# Mutations in a minibinder against a SocA-like Panacea domain protein

The target was the antitoxin SocA-like Panacea domain-containing protein from Gammaproteobacteria.

Target sequence: MKLELIIVYLCKHYPYTNELSNSRLTKLVYLADWFSCLLNGKQMTDIIWVFNHYGPYVNDVLEEVNKSNFLEVQMDFNFYGSPKYIIKLINDKNIFFEEIISQSDKEILGFVISKTKTMHYNSFIDYVYSTYPISSSQRYDNLDLIELAQEYKLNSNYV

Starting binder sequence: MTITLKKGESFELADYEITVLADATVTIGSKDDITYADVKTASGDYHHVKVTKDGVEVYPADPDDDDAPKLVKVKKLN

Here is the predicted structure of the unmutated complex.
């Protein structure tokens, strides 16, 4: 399944694996879908994105991890007793997943990793909120990333 | 609508008084039956206050960021 392959790729290549919370991983997938719409006119995934109280946030990534034989959700508790989720790749010998992912998708995923890997939580959240779909939409809107990428390109061509 | 508040100042959101616990920029909006406010400090901490018919909820920017400080106090008016 393509979403599983994308998650595996991110978990394998993200340099700070102890930083891959469910929320961070979900937003990395959002960025991949957004950049894919800009470059290729289509999302990398079939996710239907929403702008909810956590920003661009869906359960699709966690649900995919829970059914995968290659990924594990670790649940821990923060200092305040609330659960947090860390996503781990538990079978890294299966590198043929990378042979299935297109070179264009790998380049997009590599850019997402490169751009975000040094961002702390506040900087990462600010970056995600600065993207056109979030900055141009109202909270609680559905996010049609294909349509928003078309709008973004038209607005950029005014200058 | 965007307003700037100092620590300890308050604003009204539907039937609630929201007091900011740090200097913050507050953006207020609504969609359908939801009235909301986004509270963001100069340090970049960010909370969302959501009011519906079922009450008020306060959300951090990242549900997995367990070190986020408390940014608001909520008091029901009436």
């Amino acid at each position: 399944m393509k979403l599983e392959l994308i998650i595996v790729y991110l978990c394998k290549h993200y340099p700070y694996t102890n930083e891959l919370s469910n929320s961070r991983l979900t937003k990395l997938v959002y960025l991949a879908d957004w950049f894919s719409c800009l470059l290729n006119g289509k999302q990398m995934t079939d996710i239907i994105w929403v702008f909810n109280h956590y920003g661009p946030y869906v359960n699709d990534v966690l649900e995919e991890v829970n059914k995968s034989n290659f990924l594990e959700v670790q649940m821990d508790f923060n200092f305040y007793g609330s659960p947090k989720y860390i996503i781990k790749l538990i079978n890294d010998k299966n590198i043929f997943f990378e042979e299935i992912i297109s070179q264009s998708d790998k380049e997009i995923l590599g850019f997402v990793i490169s751009k975000t890997k040094t961002m702390h939580y506040n900087s990462f959240i600010d970056y995600v909120y600065s993207t056109y779909p979030i900055s141009s939409s109202q909270r609680y809107d559905n996010l049609d990333l294909i349509e928003l990428a078309q709008e973004y390109k038209l607005n950029s061509n005014y200058v | 609508m965007t307003i700037t508040l100092k620590k300890g100042e308050s604003f009204e959101l539907a039937d609630y008084e929201i007091t900011v616990l740090a200097d913050a920029t507050v953006t207020i909006g609504s969609k359908d039956d939801i009235t909301y406010a986004d509270v963001k400090t100069a340090s970049g901490d960010y909370h969302h206050v959501k009011v519906t018919k079922d009450g008020v909820e306060v959300y951090p920017a990242d549900p997995d960021d367990d070190d986020a400080p408390k940014l608001v106090k909520v008091k029901k008016l009436n």

Both the structures and the binding outcomes described here were computed, not measured, and could be wrong.

## Asp65→Phe

Binder residue 65 sat in the long loop after strand 7, where the original Asp65 lay against the target's Tyr121. The mutation replaced a small, charged side chain with a large aromatic one.

Asp65→Phe likely favored complex formation, by a plain predicted margin, and the variant became the new reference. Phe65 still packed on Tyr121. Nearby, the binder's Asp62 gained a salt bridge with the target's Lys27, while Asp64 lost its hydrogen bond to the backbone of Ser23. A probable reason is that an aromatic ring suits the face of a tyrosine better than a carboxylate does.

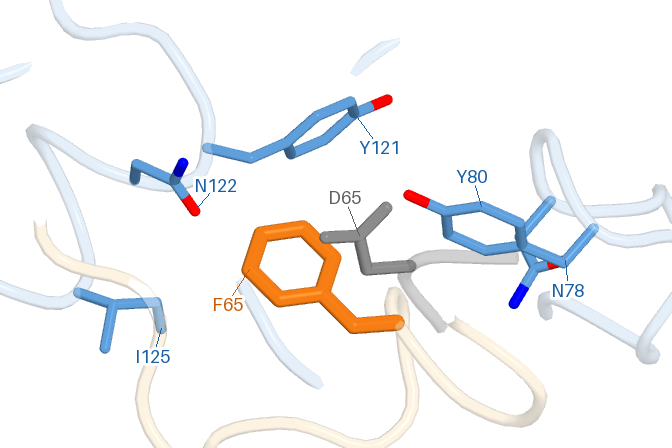
Close-up of Asp65→Phe, with the old side chain in gray, the new one in orange and the target's Asn78, Tyr80, Tyr121, Asn122 and Ile125 in blue. Each close-up shows one of several predicted models, with close polar atoms joined by dashes; the text counts only contacts that most of the models share.

## Tyr36→Leu / Asp66→Gln

Tyr36, on strand 5 of the binder, hydrogen-bonded to the target's Gln138 and packed on Arg139 and Tyr140. Asp66, in the long loop, hydrogen-bonded to Tyr54 through its side chain and to Asn78 and Ser82 through its backbone.

Given Tyr36→Leu / Asp66→Gln, the model would expect binding that was diminished, so the reference stayed as it was. Leu36 touched only Tyr140. Gln66 kept the bond to Tyr54 but lost both backbone bonds. Leucine offers neither a ring nor a hydroxyl, which may have mattered, although the two mutations cannot be separated.

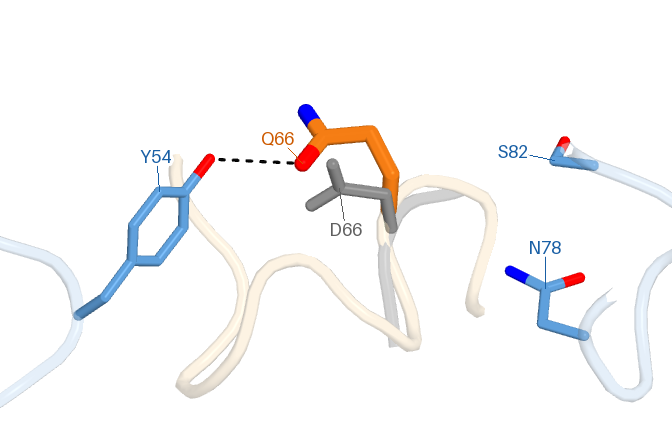
Close-up of Asp66→Gln, with the target's Tyr54, Asn78 and Ser82.

## Lys50→Glu / Phe65→Ala

Lys50, on strand 6 of the binder, packed along the target's Tyr140. Phe65 was the loop residue resting on Tyr121.

On this binder, Lys50→Glu / Phe65→Ala was predicted to bind the target far more loosely, and neither mutation was kept. Glu50 hydrogen-bonded to Tyr140 instead of packing on it. Ala65 still touched Tyr121 and added a backbone hydrogen bond to Asn78, but Asp62 lost its salt bridge with Lys27. The removal of the large ring at 65 may have contributed; the pair leaves the share of each mutation open.

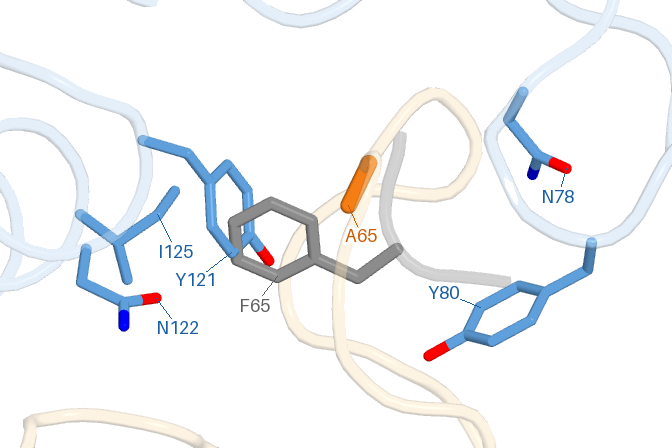
Close-up of Phe65→Ala, with the target's Asn78, Tyr80, Tyr121, Asn122 and Ile125.

## Lys50→Glu / Tyr59→Gln

The same change at position 50 was here joined to one at Tyr59, a strand 7 residue of the binder that packed on the target's His53 and Tyr54.

The predicted interaction between the target and the Lys50→Glu / Tyr59→Gln variant suffered badly, and the reference was retained. Glu50 again hydrogen-bonded to Tyr140. Gln59 kept His53 but lost Tyr54, and the neighboring Pro60 also came away from Tyr54. Glutamine is polar and has no ring, so it was probably a poorer partner for this aromatic patch, but the effect of Glu50 was not isolated.

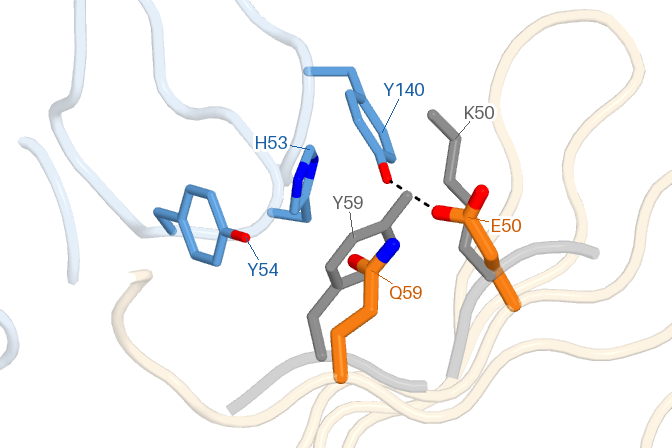
Close-up of Tyr59→Gln and Lys50→Glu, with the target's His53, Tyr54 and Tyr140.

## Tyr36→Phe / Pro63→Leu

In the reference, Tyr36 bonded to Gln138 and lay against Arg139 and Tyr140. Pro63, in the binder's long loop, packed on the target's Ser23, Tyr54 and Tyr57.

With Tyr36→Phe / Pro63→Leu in place, predicted binding to the target was weaker than for the reference, which was left unchanged. Phe36 kept its packing but, lacking a hydroxyl, could not keep the hydrogen bond. Leu63 held on to both tyrosines and lost Ser23. Either loss could account for the result.

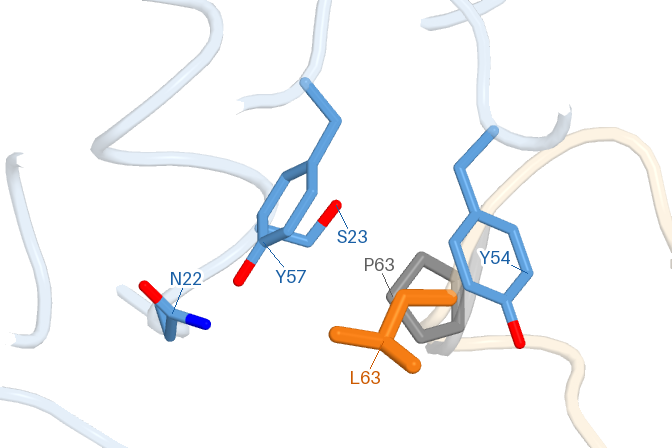
Close-up of Pro63→Leu, with the target's Asn22, Ser23, Tyr54 and Tyr57.

## His48→Glu / Ala61→Leu

His48, on strand 6 of the binder, packed on the target's His53, Arg139 and Tyr140 and hydrogen-bonded to the latter two. Ala61, in the loop, only just reached Tyr54, Ile125 and Tyr129.

With His48→Glu / Ala61→Leu, the binder was predicted to hold the target less firmly, and the reference stood. Glu48 lost His53 and the hydrogen bond to Arg139. Leu61 did pack on Ile125 and Tyr129, yet the binder's Lys40 lost its salt bridge with Asp126, and Tyr46 lost Tyr129. The extra bulk at 61 may have disturbed these neighbors, though the contacts do not prove it.

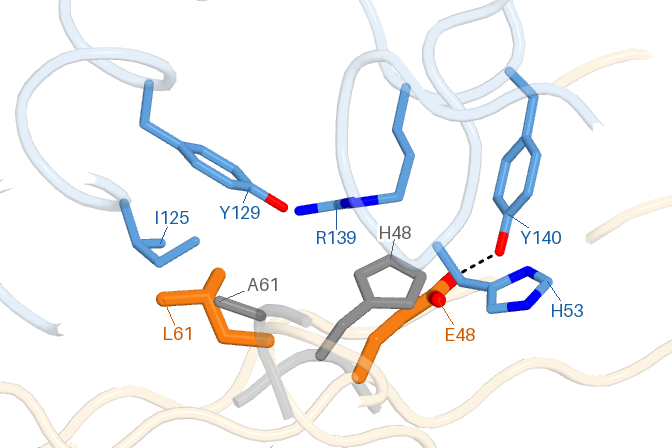
Close-up of His48→Glu and Ala61→Leu, with the target's His53, Ile125, Tyr129, Arg139 and Tyr140.

## Tyr46→Arg / Asp62→Ser

Tyr46, on strand 6 of the binder, packed on the target's Tyr129 and hydrogen-bonded to Arg139. Asp62, in the loop, hydrogen-bonded to Ser23, paired with Lys27 and touched Ile125.

Tyr46→Arg / Asp62→Ser likely favored complex formation, a plain predicted gain, and both mutations were carried into the new reference. Arg46 formed a salt bridge with Asp126 and still packed on Tyr129. Ser62 gave up Lys27 but kept Ser23, and it gained packing and a backbone hydrogen bond at Tyr121. The new pairing of opposite charges at 46 is a plausible source of the gain, but the contribution of Ser62 was not separated from it.

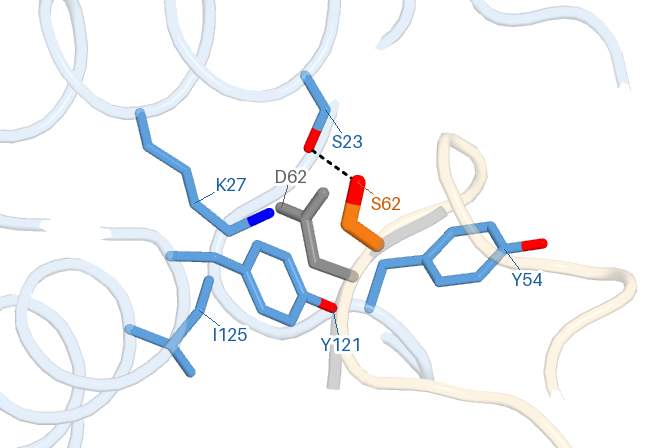
Close-up of Asp62→Ser, with the target's Ser23, Lys27, Tyr54, Tyr121 and Ile125.

## Asp38→Glu / Pro69→Trp

Asp38, on strand 5 of the binder, formed a salt bridge with the target's Arg139. Pro69, far along the loop, packed on Tyr80.

Given Asp38→Glu / Pro69→Trp, the model would expect binding that was diminished, and neither mutation was adopted. Glu38 preserved the salt bridge, whereas Trp69 made no steady contact with the target. The lost packing on Tyr80 may explain part of the decline, but the longer acid at 38 cannot be ruled out.

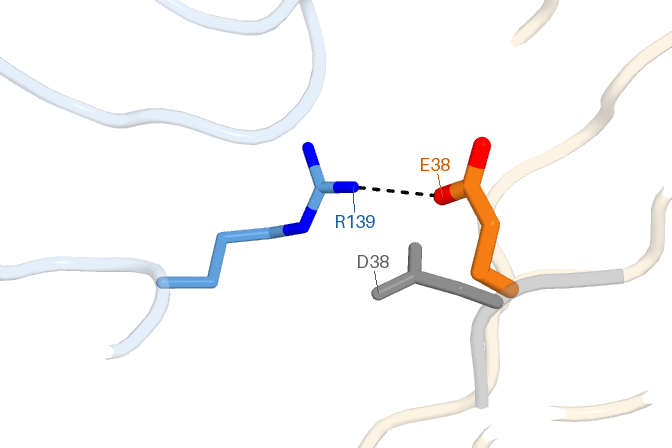
Close-up of Asp38→Glu, with the target's Arg139.

## Asp45→Asn / Ala61→Gln

Asp45, on strand 6 of the binder, hydrogen-bonded to the target's Asn122. Ala61 now packed on Ile125.

On this binder, Asp45→Asn / Ala61→Gln was predicted to bind the target more loosely, so the reference was kept. Asn45 retained its hydrogen bond. Gln61 exchanged Ile125 for Tyr121, while Ser62 lost its backbone bond to Tyr121 and Pro63 lost Ser23. A polar side chain is likely a poorer match for Ile125 than alanine, but the mutations were tested only together.

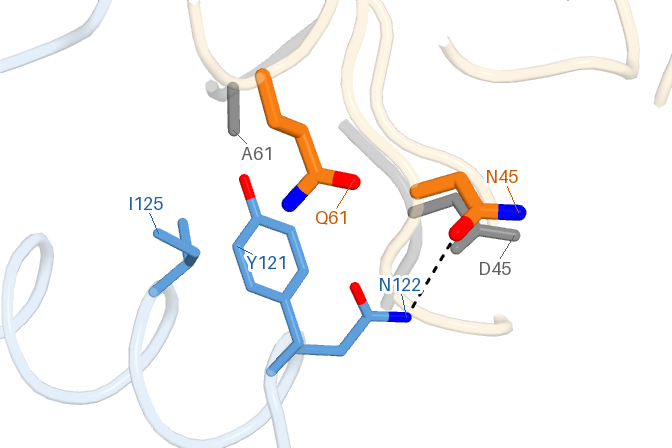
Close-up of Ala61→Gln and Asp45→Asn, with the target's Tyr121, Asn122 and Ile125.

## Ser43→Glu

Ser43 lay in the loop before strand 6 of the binder, at the margin of the interface, with only a marginal approach to the target's Asn122.

The predicted interaction between the target and the Ser43→Glu variant was essentially unaffected, and the mutation was not carried forward. The backbone of Glu43 hydrogen-bonded to Asn122, and the binder's Asp67 gained a bond to Asn78. The new side chain itself made no recorded contact, which fits the small effect.

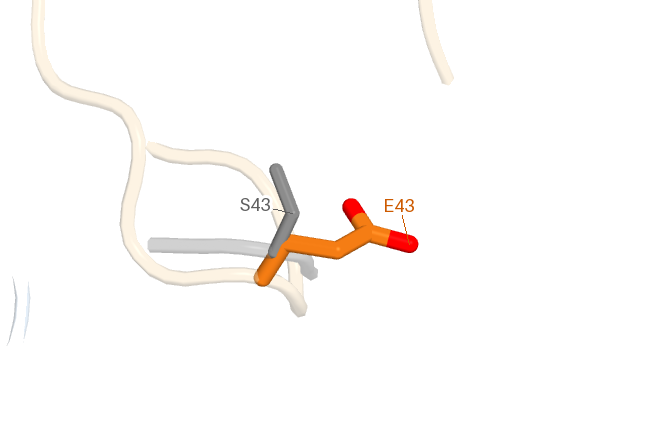
Close-up of Ser43→Glu, with no target residue close enough to be drawn.

## Ile34→Asn / Ser62→Thr

Ile34, on strand 5 of the binder, packed on the target's Tyr140. Ser62 hydrogen-bonded to Ser23 and met Tyr121 through both packing and a backbone hydrogen bond.

With Ile34→Asn / Ser62→Thr in place, predicted binding to the target was weaker than for the reference, which remained in use. Asn34 had no steady contact, and the neighboring Lys31 lost its packing on Tyr140. Thr62 kept Ser23 and the packing on Tyr121 but not the backbone bond. Replacing a greasy side chain with a polar one beside Tyr140 was probably unfavorable, though Thr62 may have contributed.

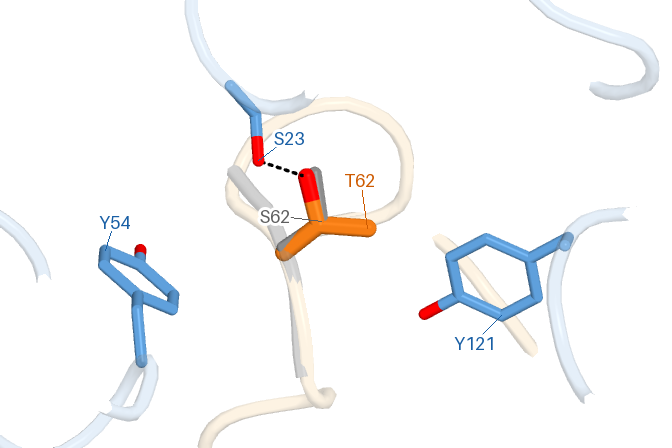
Close-up of Ser62→Thr, with the target's Ser23, Tyr54 and Tyr121.

## Lys31→Glu

Lys31, on strand 4 of the binder, packed on the target's Tyr140 and formed a salt bridge with Asp141.

With Lys31→Glu, the binder was predicted to hold the target less firmly, and the reference did not change. Glu31 still packed on Tyr140, but its negative charge now lay close to that of Asp141. Repulsion in place of attraction is the likely reason, and here no second mutation clouds the reading.

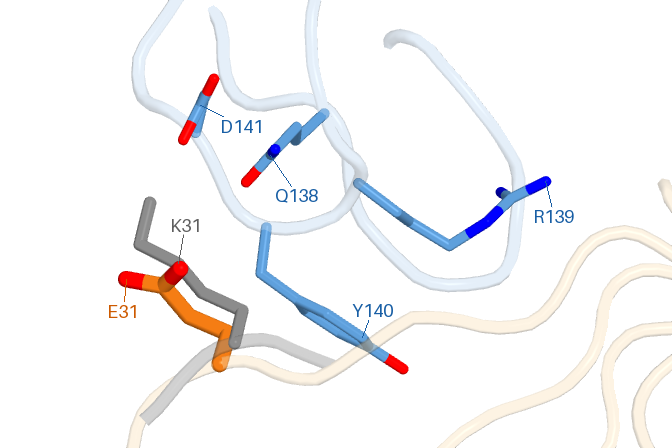
Close-up of Lys31→Glu, with the target's Gln138, Arg139, Tyr140 and Asp141.

## Tyr59→Leu / Ser62→Met

Tyr59 still packed on the target's His53 and Tyr54, and Ser62 still bonded to Ser23 and Tyr121.

Tyr59→Leu / Ser62→Met likely disfavored complex formation, and by a large predicted margin; both were dropped. Leu59 kept His53 but not Tyr54. Met62 touched Ser23, Lys27, Tyr121, Phe124 and Ile125, yet the side-chain bond to Ser23 was gone, as was the bond between the binder's Asp66 and Tyr54. More contacts at 62 evidently did not compensate for what was lost elsewhere; the missing ring at 59 is one candidate cause.

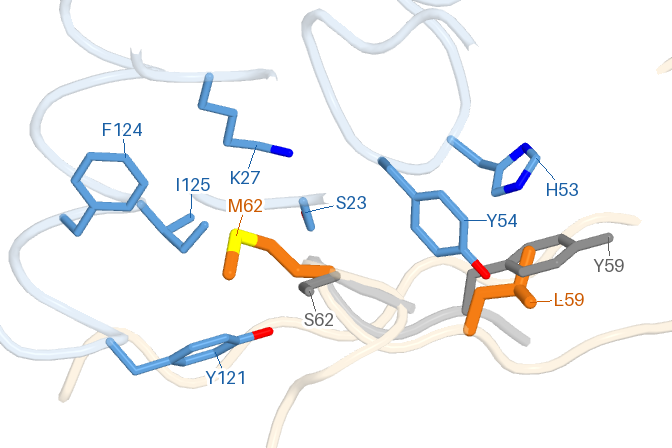
Close-up of Ser62→Met and Tyr59→Leu, with the target's Ser23, Lys27, His53, Tyr54, Tyr121, Phe124 and Ile125.

## Asp38→Val

Asp38 was the strand 5 residue of the binder paired with the target's Arg139.

Given Asp38→Val, the model would expect binding that was greatly diminished, and the reference was retained. Val38 had almost no contact with Arg139. An uncharged side chain cannot form the salt bridge, which is the most likely reason for the drop.

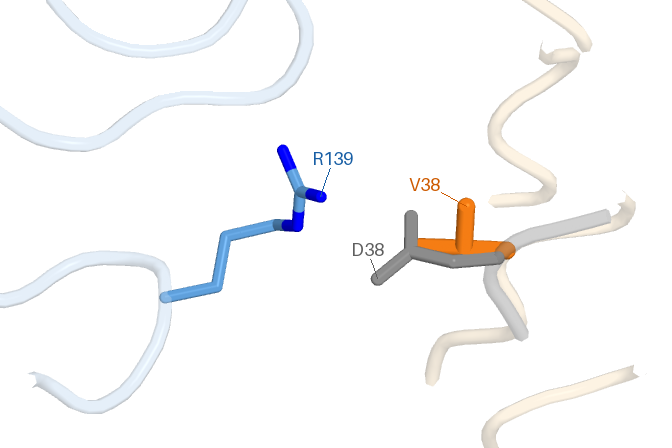
Close-up of Asp38→Val, with the target's Arg139.

## Tyr36→Trp / Lys50→Glu

Tyr36 now packed on the target's Arg139 and Tyr140 without a hydrogen bond to Gln138, and Lys50 packed on Tyr140.

On this binder, Tyr36→Trp / Lys50→Glu was predicted to bind the target more loosely, and neither mutation was kept. Trp36 covered the same two residues, Glu50 hydrogen-bonded to Tyr140, and Lys31 gained a bond to the backbone of Tyr140. These contacts do not explain the decline.

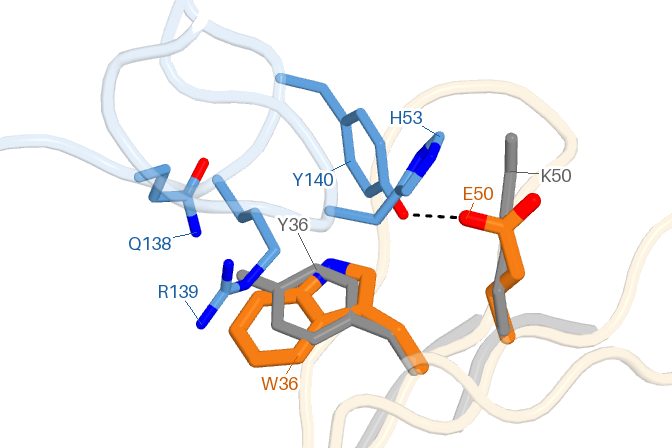
Close-up of Tyr36→Trp and Lys50→Glu, with the target's His53, Gln138, Arg139 and Tyr140.

## Arg46→Glu

Arg46, on strand 6 of the binder, formed a salt bridge with the target's Asp126 and packed on Tyr129.

The predicted interaction between the target and the Arg46→Glu variant suffered, so Arg46 stayed in the reference. Glu46 paired with Arg139 instead, and the contacts with Asp126 and Tyr129 disappeared. The new salt bridge apparently did not make up for those losses.

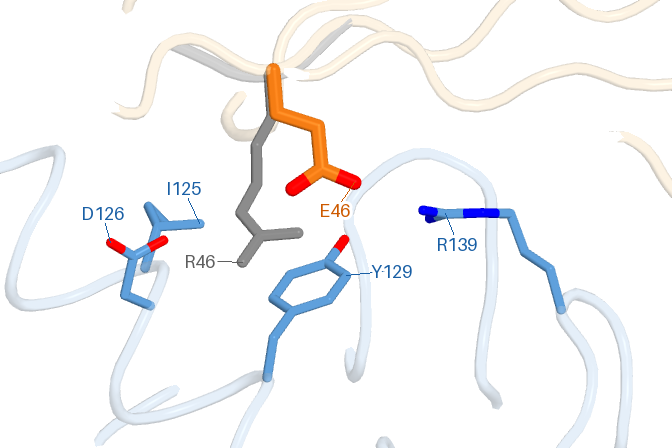
Close-up of Arg46→Glu, with the target's Ile125, Asp126, Tyr129 and Arg139.

## Asp67→Phe

Asp67, in the long loop of the binder, packed on the target's Ser82 and hydrogen-bonded to it.

With Asp67→Phe in place, predicted binding to the target was weaker than for the reference, and the mutation was rejected. Phe67 barely met Ser82. A bulky hydrophobic ring cannot replace a hydrogen bond to a small polar residue, which probably accounts for the loss.

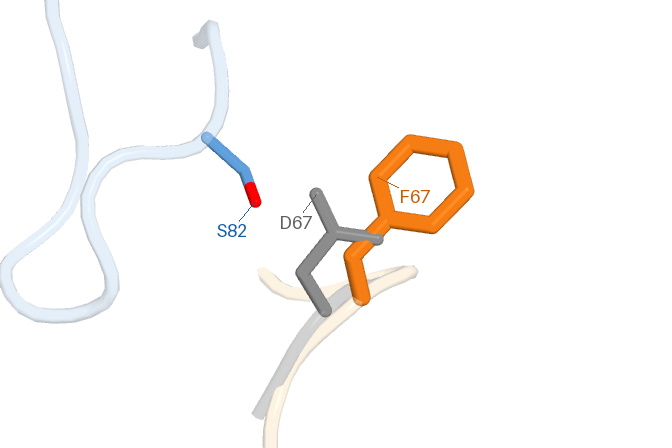
Close-up of Asp67→Phe, with the target's Ser82.

## The best design

The best design carried Asp65→Phe, Tyr46→Arg and Asp62→Ser, and was predicted to bind far better than the starting binder.

Final binder sequence: MTITLKKGESFELADYEITVLADATVTIGSKDDITYADVKTASGDRHHVKVTKDGVEVYPASPDFDDAPKLVKVKKLN

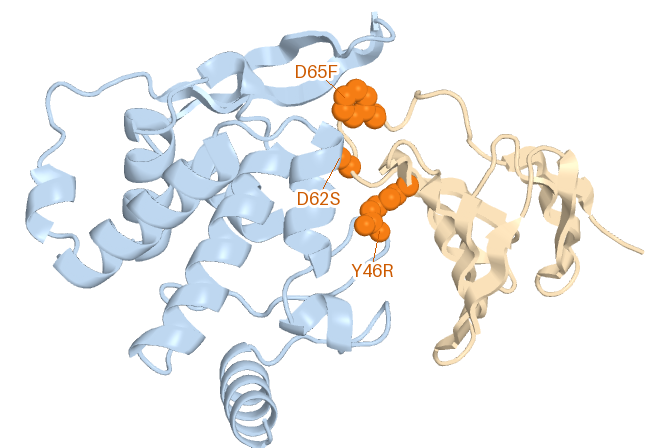
The whole final complex, with the target in pale blue, the binder in pale orange and the side chains that differ from the start as orange spheres.

## What this target wants from a binder

The predictions favored matching the target's charges. Position 38 needed an acid facing Arg139: valine alone was costly, and glutamate, tested only beside Pro69→Trp, brought no gain. Position 31 needed a positive charge near Asp141. Arginine suited position 46, opposite Asp126, although it arrived together with Ser62.

Aromatic surfaces called for matching partners. Phenylalanine at 65 helped against Tyr121. Tyrosine at 59, facing His53 and Tyr54, and at 36, against Arg139 and Tyr140, outperformed every substitute tried, as did isoleucine at 34, but always in paired tests. The same caution covers His48, Pro63 and Lys50, where glutamate at 50 accompanied a decline in each of its three pairings.

In the loop, a small polar serine at 62 and an acid at 67 appeared suitable, the former with less certainty. Position 43 tolerated change. The predictions advised against reversing charges beside Asp141 or Asp126, removing the acid opposite Arg139, and placing a large ring at 67 merely because one succeeded at 65.